User: The target is a thioredoxin family protein from Halobacillus: MSEVILYVKDNCGLCEEVKDLLSLFEVQVVLVDIESDPALLEKYMLEIPVLKIGEEELDYRKIDYFELMKRLQ

The starting binder is a nanobody: AVQLQASGGGFVQPGGSLRLSCAASGFTNDNIVMGWFRQAPGKEREFVSYIDYNKGTTYYEDSVKGRFTISRDNSKNTVYLQMNSLRAEDTATYYCAAKDMGVRLRYYEAYWGQGTQVTVSS

This is the structural model for those sequences.
């Protein structure tokens, strides 16, 4: 089972949509709250949700079923 | 259309204070995060401060902690940055930015205001 990282915060509508999309795949999703660390806020505040697969990061514009199927099988 | 207007910059001596304002219009709900960034000539834009409207949670970049305070006007979508104990290295163009966290459409983007200049010099 693949492991992916999703950078999120609470009360984020699109973050919930990405979580729902990921549930269609056999992956272990590690949720990281960007409010847990000022460095994460600096990097991701305006970009969340951001999905990290290995060394690749996808922002919300790129995250859809076909892009995930290409990467997650 | 969403618009952000930053204001309140100026010229001040070291140790002085300024209060920046960021007035937002065009948002349709209160689920908004807002932040202040700054950019000095020839340098990368850097994070300064953040506020989540719903939770009231605030964060600060380490070099401004204890000197800067971000706050919100309860009556409007206006965010303030109170800057105290200003130093020459705080000289920069300050930008406010916002993101609507309540929209579920893939359309929504980050929004940026025009900058306001802060100059700290003897």

Where is the site?

Reply: It spans the target's helical residues Gly13, Leu14, Glu17, Val18, Glu35, Pro38, Leu41, Glu42, Met45 and Leu46, and its loop residues Lys9 to Cys12, Ile48, Pro49, Tyr60 and Ile63. Numbering is sequential along each chain and follows no antibody scheme. All structures and binding outcomes here are computed, not measured.

User: Take each variant against the best design so far, the parent. What does Y108W do?

Reply: Binder Tyr108 is in CDR3, with unknown contacts because the starting design has no reliable pose. The variant ranks about the same, so tyrosine stays. The pose remains uncertain, and the larger ring brings no evident benefit.

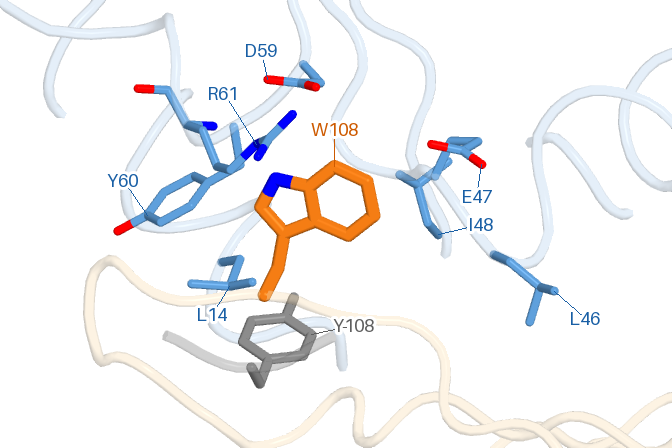
Y108W, with the old side chain gray, the new one orange, and target residues including Leu14, Leu46 and Tyr60 blue. The close-ups each come from a single predicted structure, whose polar contacts are dashed; the discussion ignores those that don't recur across predictions.

User: What about K55G?

Reply: Binder Lys55, in CDR2, likewise has no assignable partners. Glycine ranks lower and is dropped. It may loosen the loop, but there is no dependable pose to check that against.

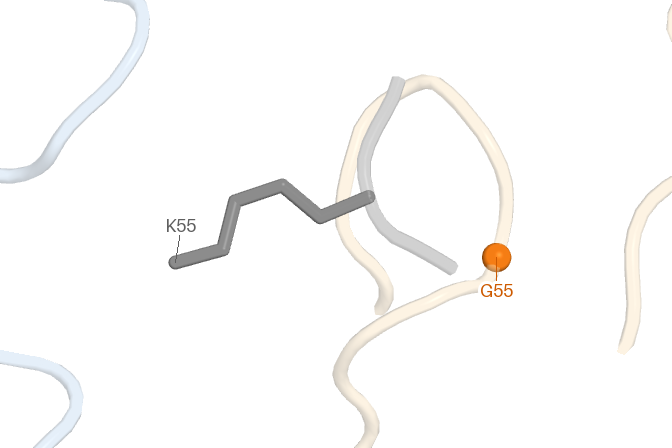
K55G, with the old binder laid onto the new pose and no target residue near enough to draw.

User: And K99P?

Reply: This replaces binder Lys99 in CDR3, whose contacts are also unresolved. The substitution ranks lower, leaving the parent unchanged. The binder still has no clear placement; proline may restrict the backbone unfavorably.

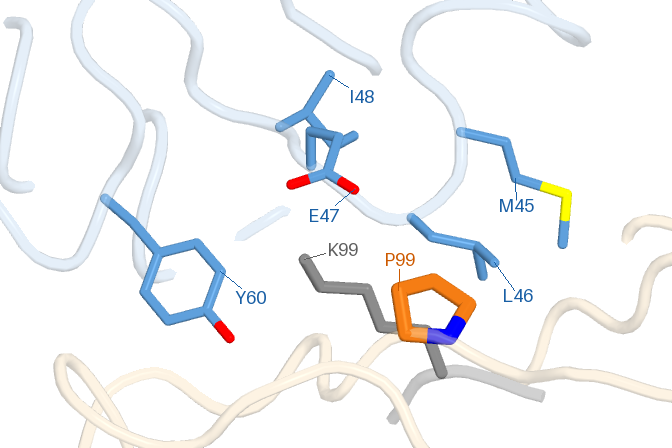
K99P with target residues Met45 to Ile48 and Tyr60.

User: How does R104K fare?

Reply: Binder Arg104 is another CDR3 residue without defined contacts. This variant ranks higher and becomes the parent. The model now places the binder, with Lys104 just grazing target Glu17. Both side chains are positive, and so faint a contact does not explain the gain.

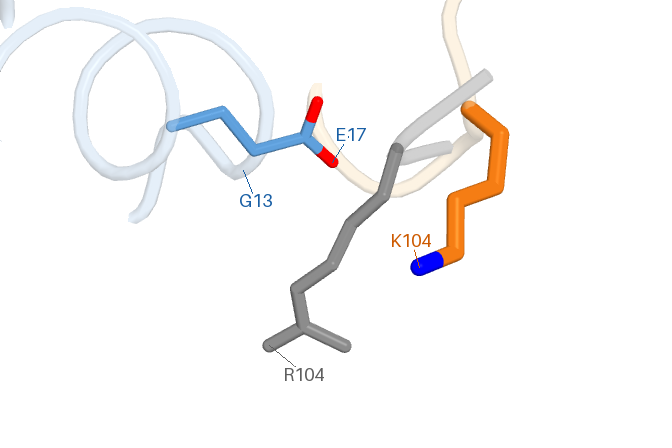
R104K with target Gly13 and Glu17.

User: What happens with V33F?

Reply: Binder Val33, in CDR1, rests against target Lys9. Phenylalanine ranks far lower, so valine stays. The pose becomes unreliable, suggesting that an aromatic ring is too bulky for the space valine occupies.

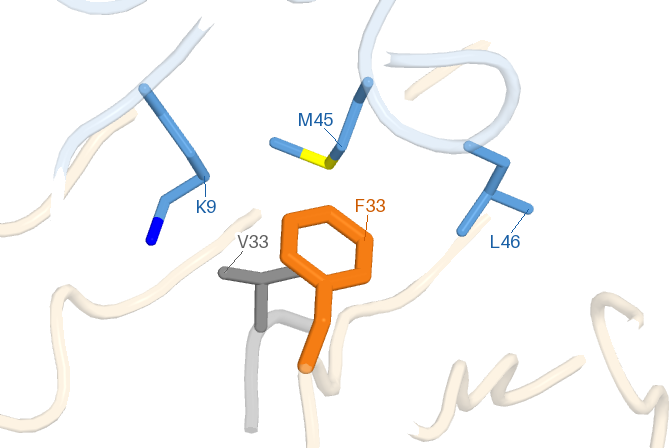
V33F with target Lys9, Met45 and Leu46.

User: And Y59R?

Reply: In CDR2, binder Tyr59 lies against target Glu35 and Leu41 and hydrogen-bonds to the Glu35 backbone. Arginine ranks higher and joins R104K in the parent. It keeps the backbone bond and the Leu41 contact, though not the packing against Glu35. A positive charge plausibly suits this acidic stretch of the target, although no salt bridge from Arg59 appears.

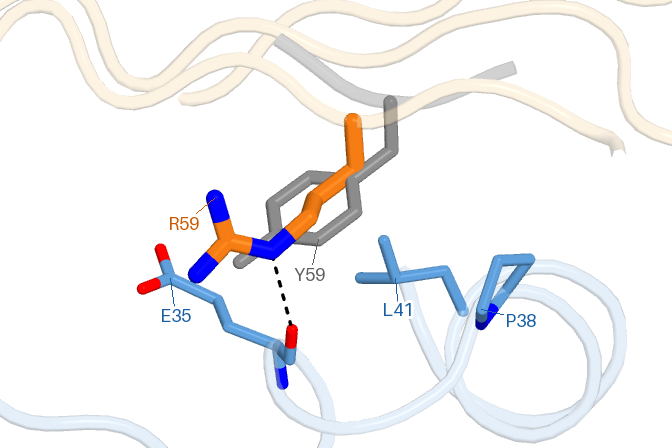
Y59R with target Glu35, Pro38 and Leu41.

User: What does T57N do?

Reply: Binder Thr57, also in CDR2, only brushes target Glu35. The ranking is essentially unchanged, and threonine is retained. Asn57 hydrogen-bonds to that glutamate, and binder Arg59 gains a salt bridge to it. These polar contacts may only repay the cost of displacing water.

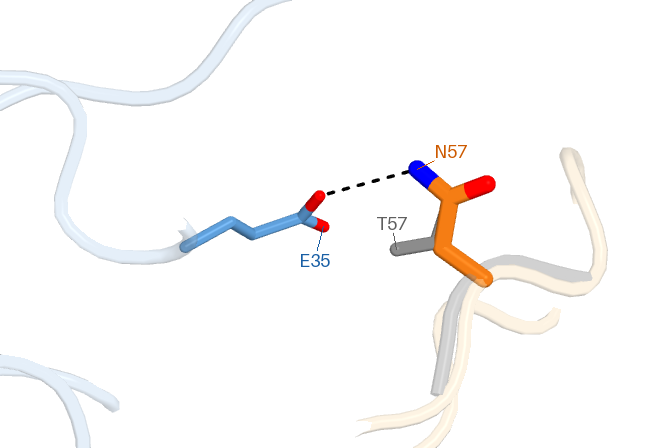
T57N with target Glu35.

User: How about K99G?

Reply: In the current parent, binder Lys99 leans on target Leu46 and hydrogen-bonds to the backbone of target Ile48. The variant ranks far higher, and K99G is carried forward with Y59R/R104K.

Gly99 hardly reaches Leu46, but contacts shift along CDR3. Binder Leu105 now packs against target Leu14 and Val18, and its backbone hydrogen-bonds to target Glu17. Binder Lys104 leaves target Gly13, and binder Arg106 loses its bonds to the backbones of target Tyr60 and Ile63. Removing the side chain probably gives the loop the room or flexibility to seat Leu105 on a hydrophobic patch.

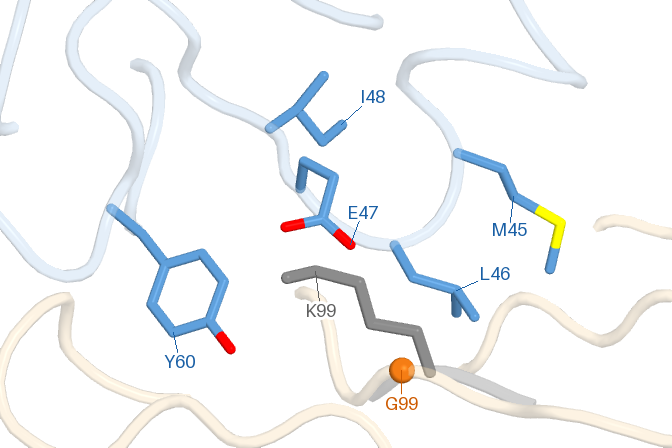
K99G with target residues Met45 to Ile48 and Tyr60.

User: What comes of A97L?

Reply: Binder Ala97, at the base of CDR3, touches target Leu46. Leucine ranks lower and is not kept. It still meets Leu46, but binder Val33 and Phe37 lose target Met45, with Phe37 contacting target Glu42 instead. Binder Met101 also loses target Ile48. The extra bulk seems to wedge the neighboring surfaces apart.

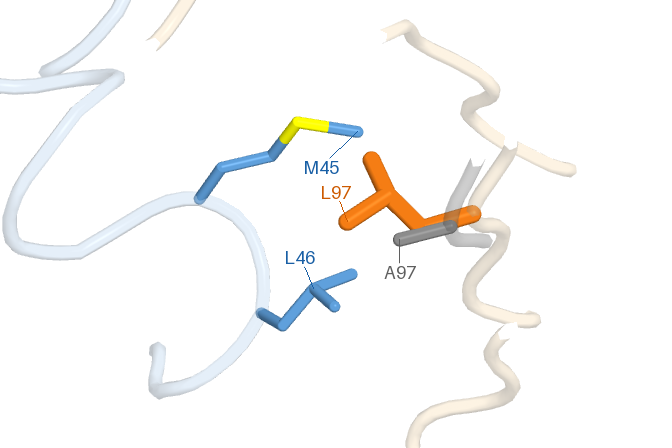
A97L with target Met45 and Leu46.

User: And L105F?

Reply: Binder Leu105, in CDR3, nestles among target Leu14, Val18, Pro49 and Tyr60, with its backbone bonded to target Glu17. With phenylalanine the design ranks far lower, so leucine remains. The backbone bond survives, but all four packing contacts disappear. Binder Lys104 gains contact with target Gly13 and Glu17, and the backbone of binder Tyr108 bonds to target Tyr60, evidently without compensating. The patch probably needs leucine's shape as well as its hydrophobicity.

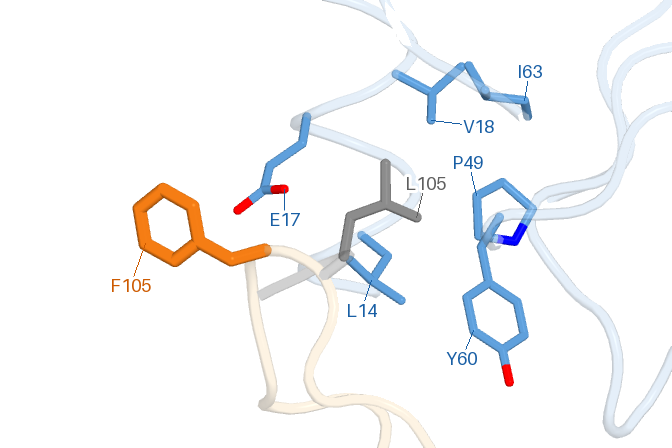
L105F with target residues including Leu14, Val18, Pro49 and Tyr60.

User: What about V33Q?

Reply: In this parent, binder Val33 contacts both Lys9 and Met45 of the target. The substitution ranks lower and is set aside. Gln33 keeps the Met45 contact and adds a hydrogen bond to its backbone, but loses Lys9, while binder Met101 comes off target Ile48. Taken with V33F, this suggests that a compact nonpolar side chain fits best.

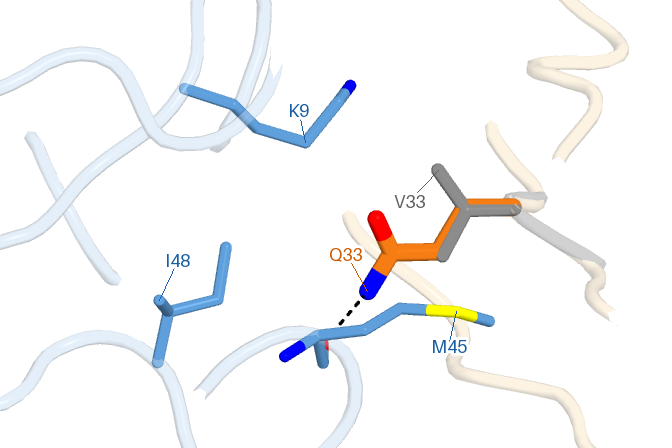
V33Q with target Lys9, Met45 and Ile48.

User: How does G99F compare?

Reply: Binder Gly99 makes only glancing contact with target Leu46. Phenylalanine ranks far lower, and the parent stands. No trustworthy pose remains, consistent with a large ring obstructing the CDR3 arrangement that glycine allows.

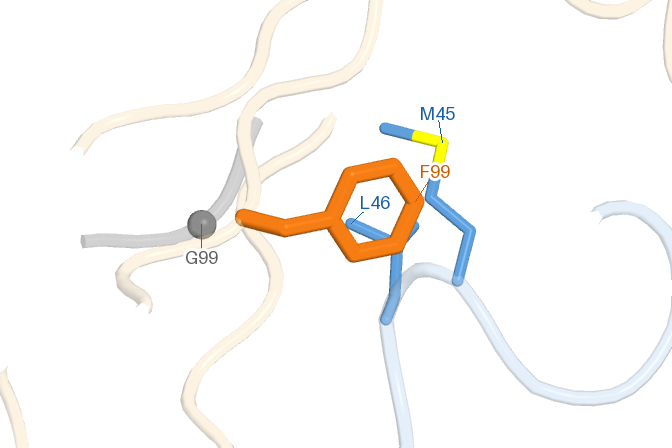
G99F, with the variant laid onto the parent's pose and target Met45 and Leu46 drawn.

User: What does K55M do?

Reply: Binder Lys55 now lies against target Asp10 and forms salt bridges with it and target Glu35. Methionine ranks about level with lysine, which stays. Met55 merely skims target Asn11, while binder Thr57 settles against target Glu35. The salt bridges therefore look dispensable. Glycine's lower rank here may reflect flexibility more than lost charge, though it had a different parent.

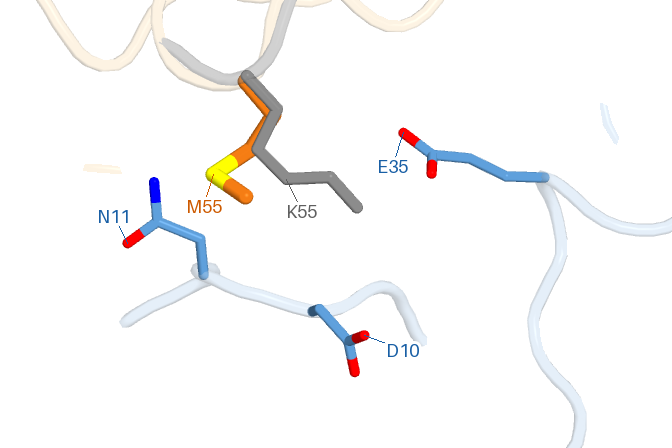
K55M with target Asp10, Asn11 and Glu35.

User: And D52S?

Reply: Binder Asp52, in CDR2, forms a salt bridge with target Lys9 but sits near the like charges of target Asp10 and Glu35. Serine ranks lower, so aspartate is kept. Ser52 has no salt bridge and scarcely meets Glu35. Binder Asn54 gains target Asn11, but binder Val33 and Lys55 lose their packing against target Met45 and Asp10, respectively. The Lys9 pairing apparently outweighs the nearby repulsion, perhaps by positioning the loops.

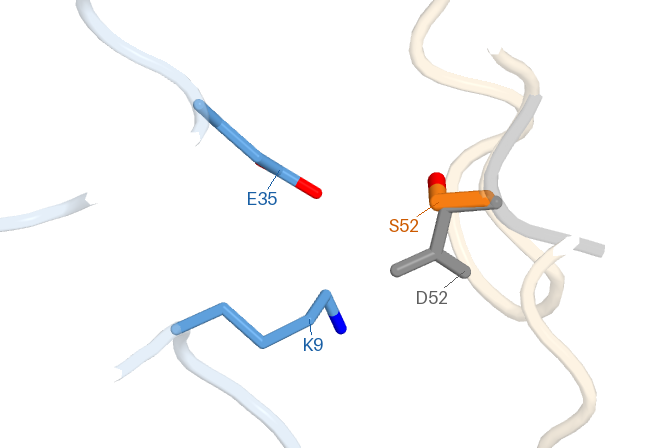
D52S with target Lys9 and Glu35.

User: What happens with L105E?

Reply: Binder Leu105 covers the target patch of Leu14, Val18, Pro49 and Tyr60. This variant ranks lower and is not adopted. Glu105 only grazes Leu14, and binder Tyr108 loses its bond to the backbone of target Leu46. Binder Val103 gains a backbone-to-backbone bond with target Leu14, and binder Lys104 meets target Gly13 and Glu17. A carboxylate is probably ill suited to a nonpolar patch beside an acidic residue.

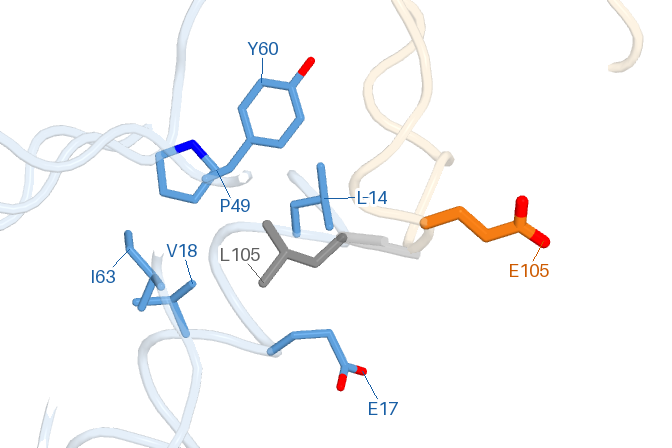
L105E with target residues including Leu14, Glu17, Val18 and Tyr60.

User: How about G99I?

Reply: The substitution adds a branched side chain where binder Gly99 just brushes target Leu46. It ranks far lower, so glycine stays. The model cannot place this variant reliably. With lysine, proline and phenylalanine also disfavored, the position likely needs minimal bulk, backbone freedom or both.

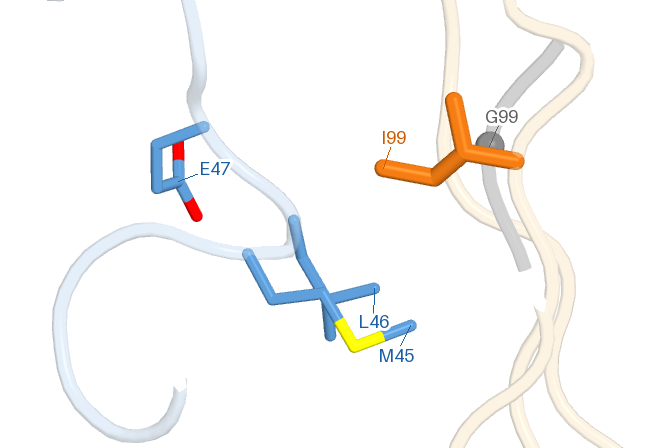
G99I with target Met45, Leu46 and Glu47.

User: Which design is best overall?

Reply: Y59R/K99G/R104K, which ranks far higher than the start and has a confidently predicted interface. Its sequence is: AVQLQASGGGFVQPGGSLRLSCAASGFTNDNIVMGWFRQAPGKEREFVSYIDYNKGTTRYEDSVKGRFTISRDNSKNTVYLQMNSLRAEDTATYYCAAGDMGVKLRYYEAYWGQGTQVTVSS

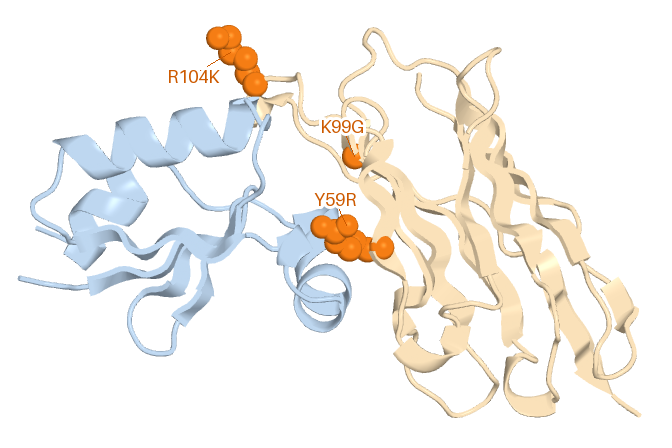
The whole final complex, with the target pale blue, the binder pale orange and the Y59R/K99G/R104K substitutions as orange spheres.

User: What does this target want from a binder?

Reply: The predictions favor close nonpolar packing, much of it from CDR3. Binder Leu105 covers target Leu14, Val18, Pro49 and Tyr60, while binder Met101 meets target Lys9, Cys12 and Ile48. Binder Ala97, Tyr108, Ala110 and Trp112 surround target Leu46. Binder Val33, Phe37 and Tyr50 contact target Met45, and framework Phe47 lies across target Pro38, Leu41 and Glu42. Of these binder positions, only 33, 97, 105 and 108 are varied, so the others' roles rest on the modelled structure alone.

On the binder, the rankings favor glycine at 99, leucine at 105, and small nonpolar residues at 33 and 97. They also prefer aspartate at 52 opposite target Lys9, arginine at 59 near target Glu35, and lysine over arginine at 104. They disfavor added bulk at 33, 97 and 99, proline at 99, glycine at 55, and phenylalanine or glutamate at 105. Extra polar contacts alone do not ensure better predicted binding, especially when they come at the cost of hydrophobic packing.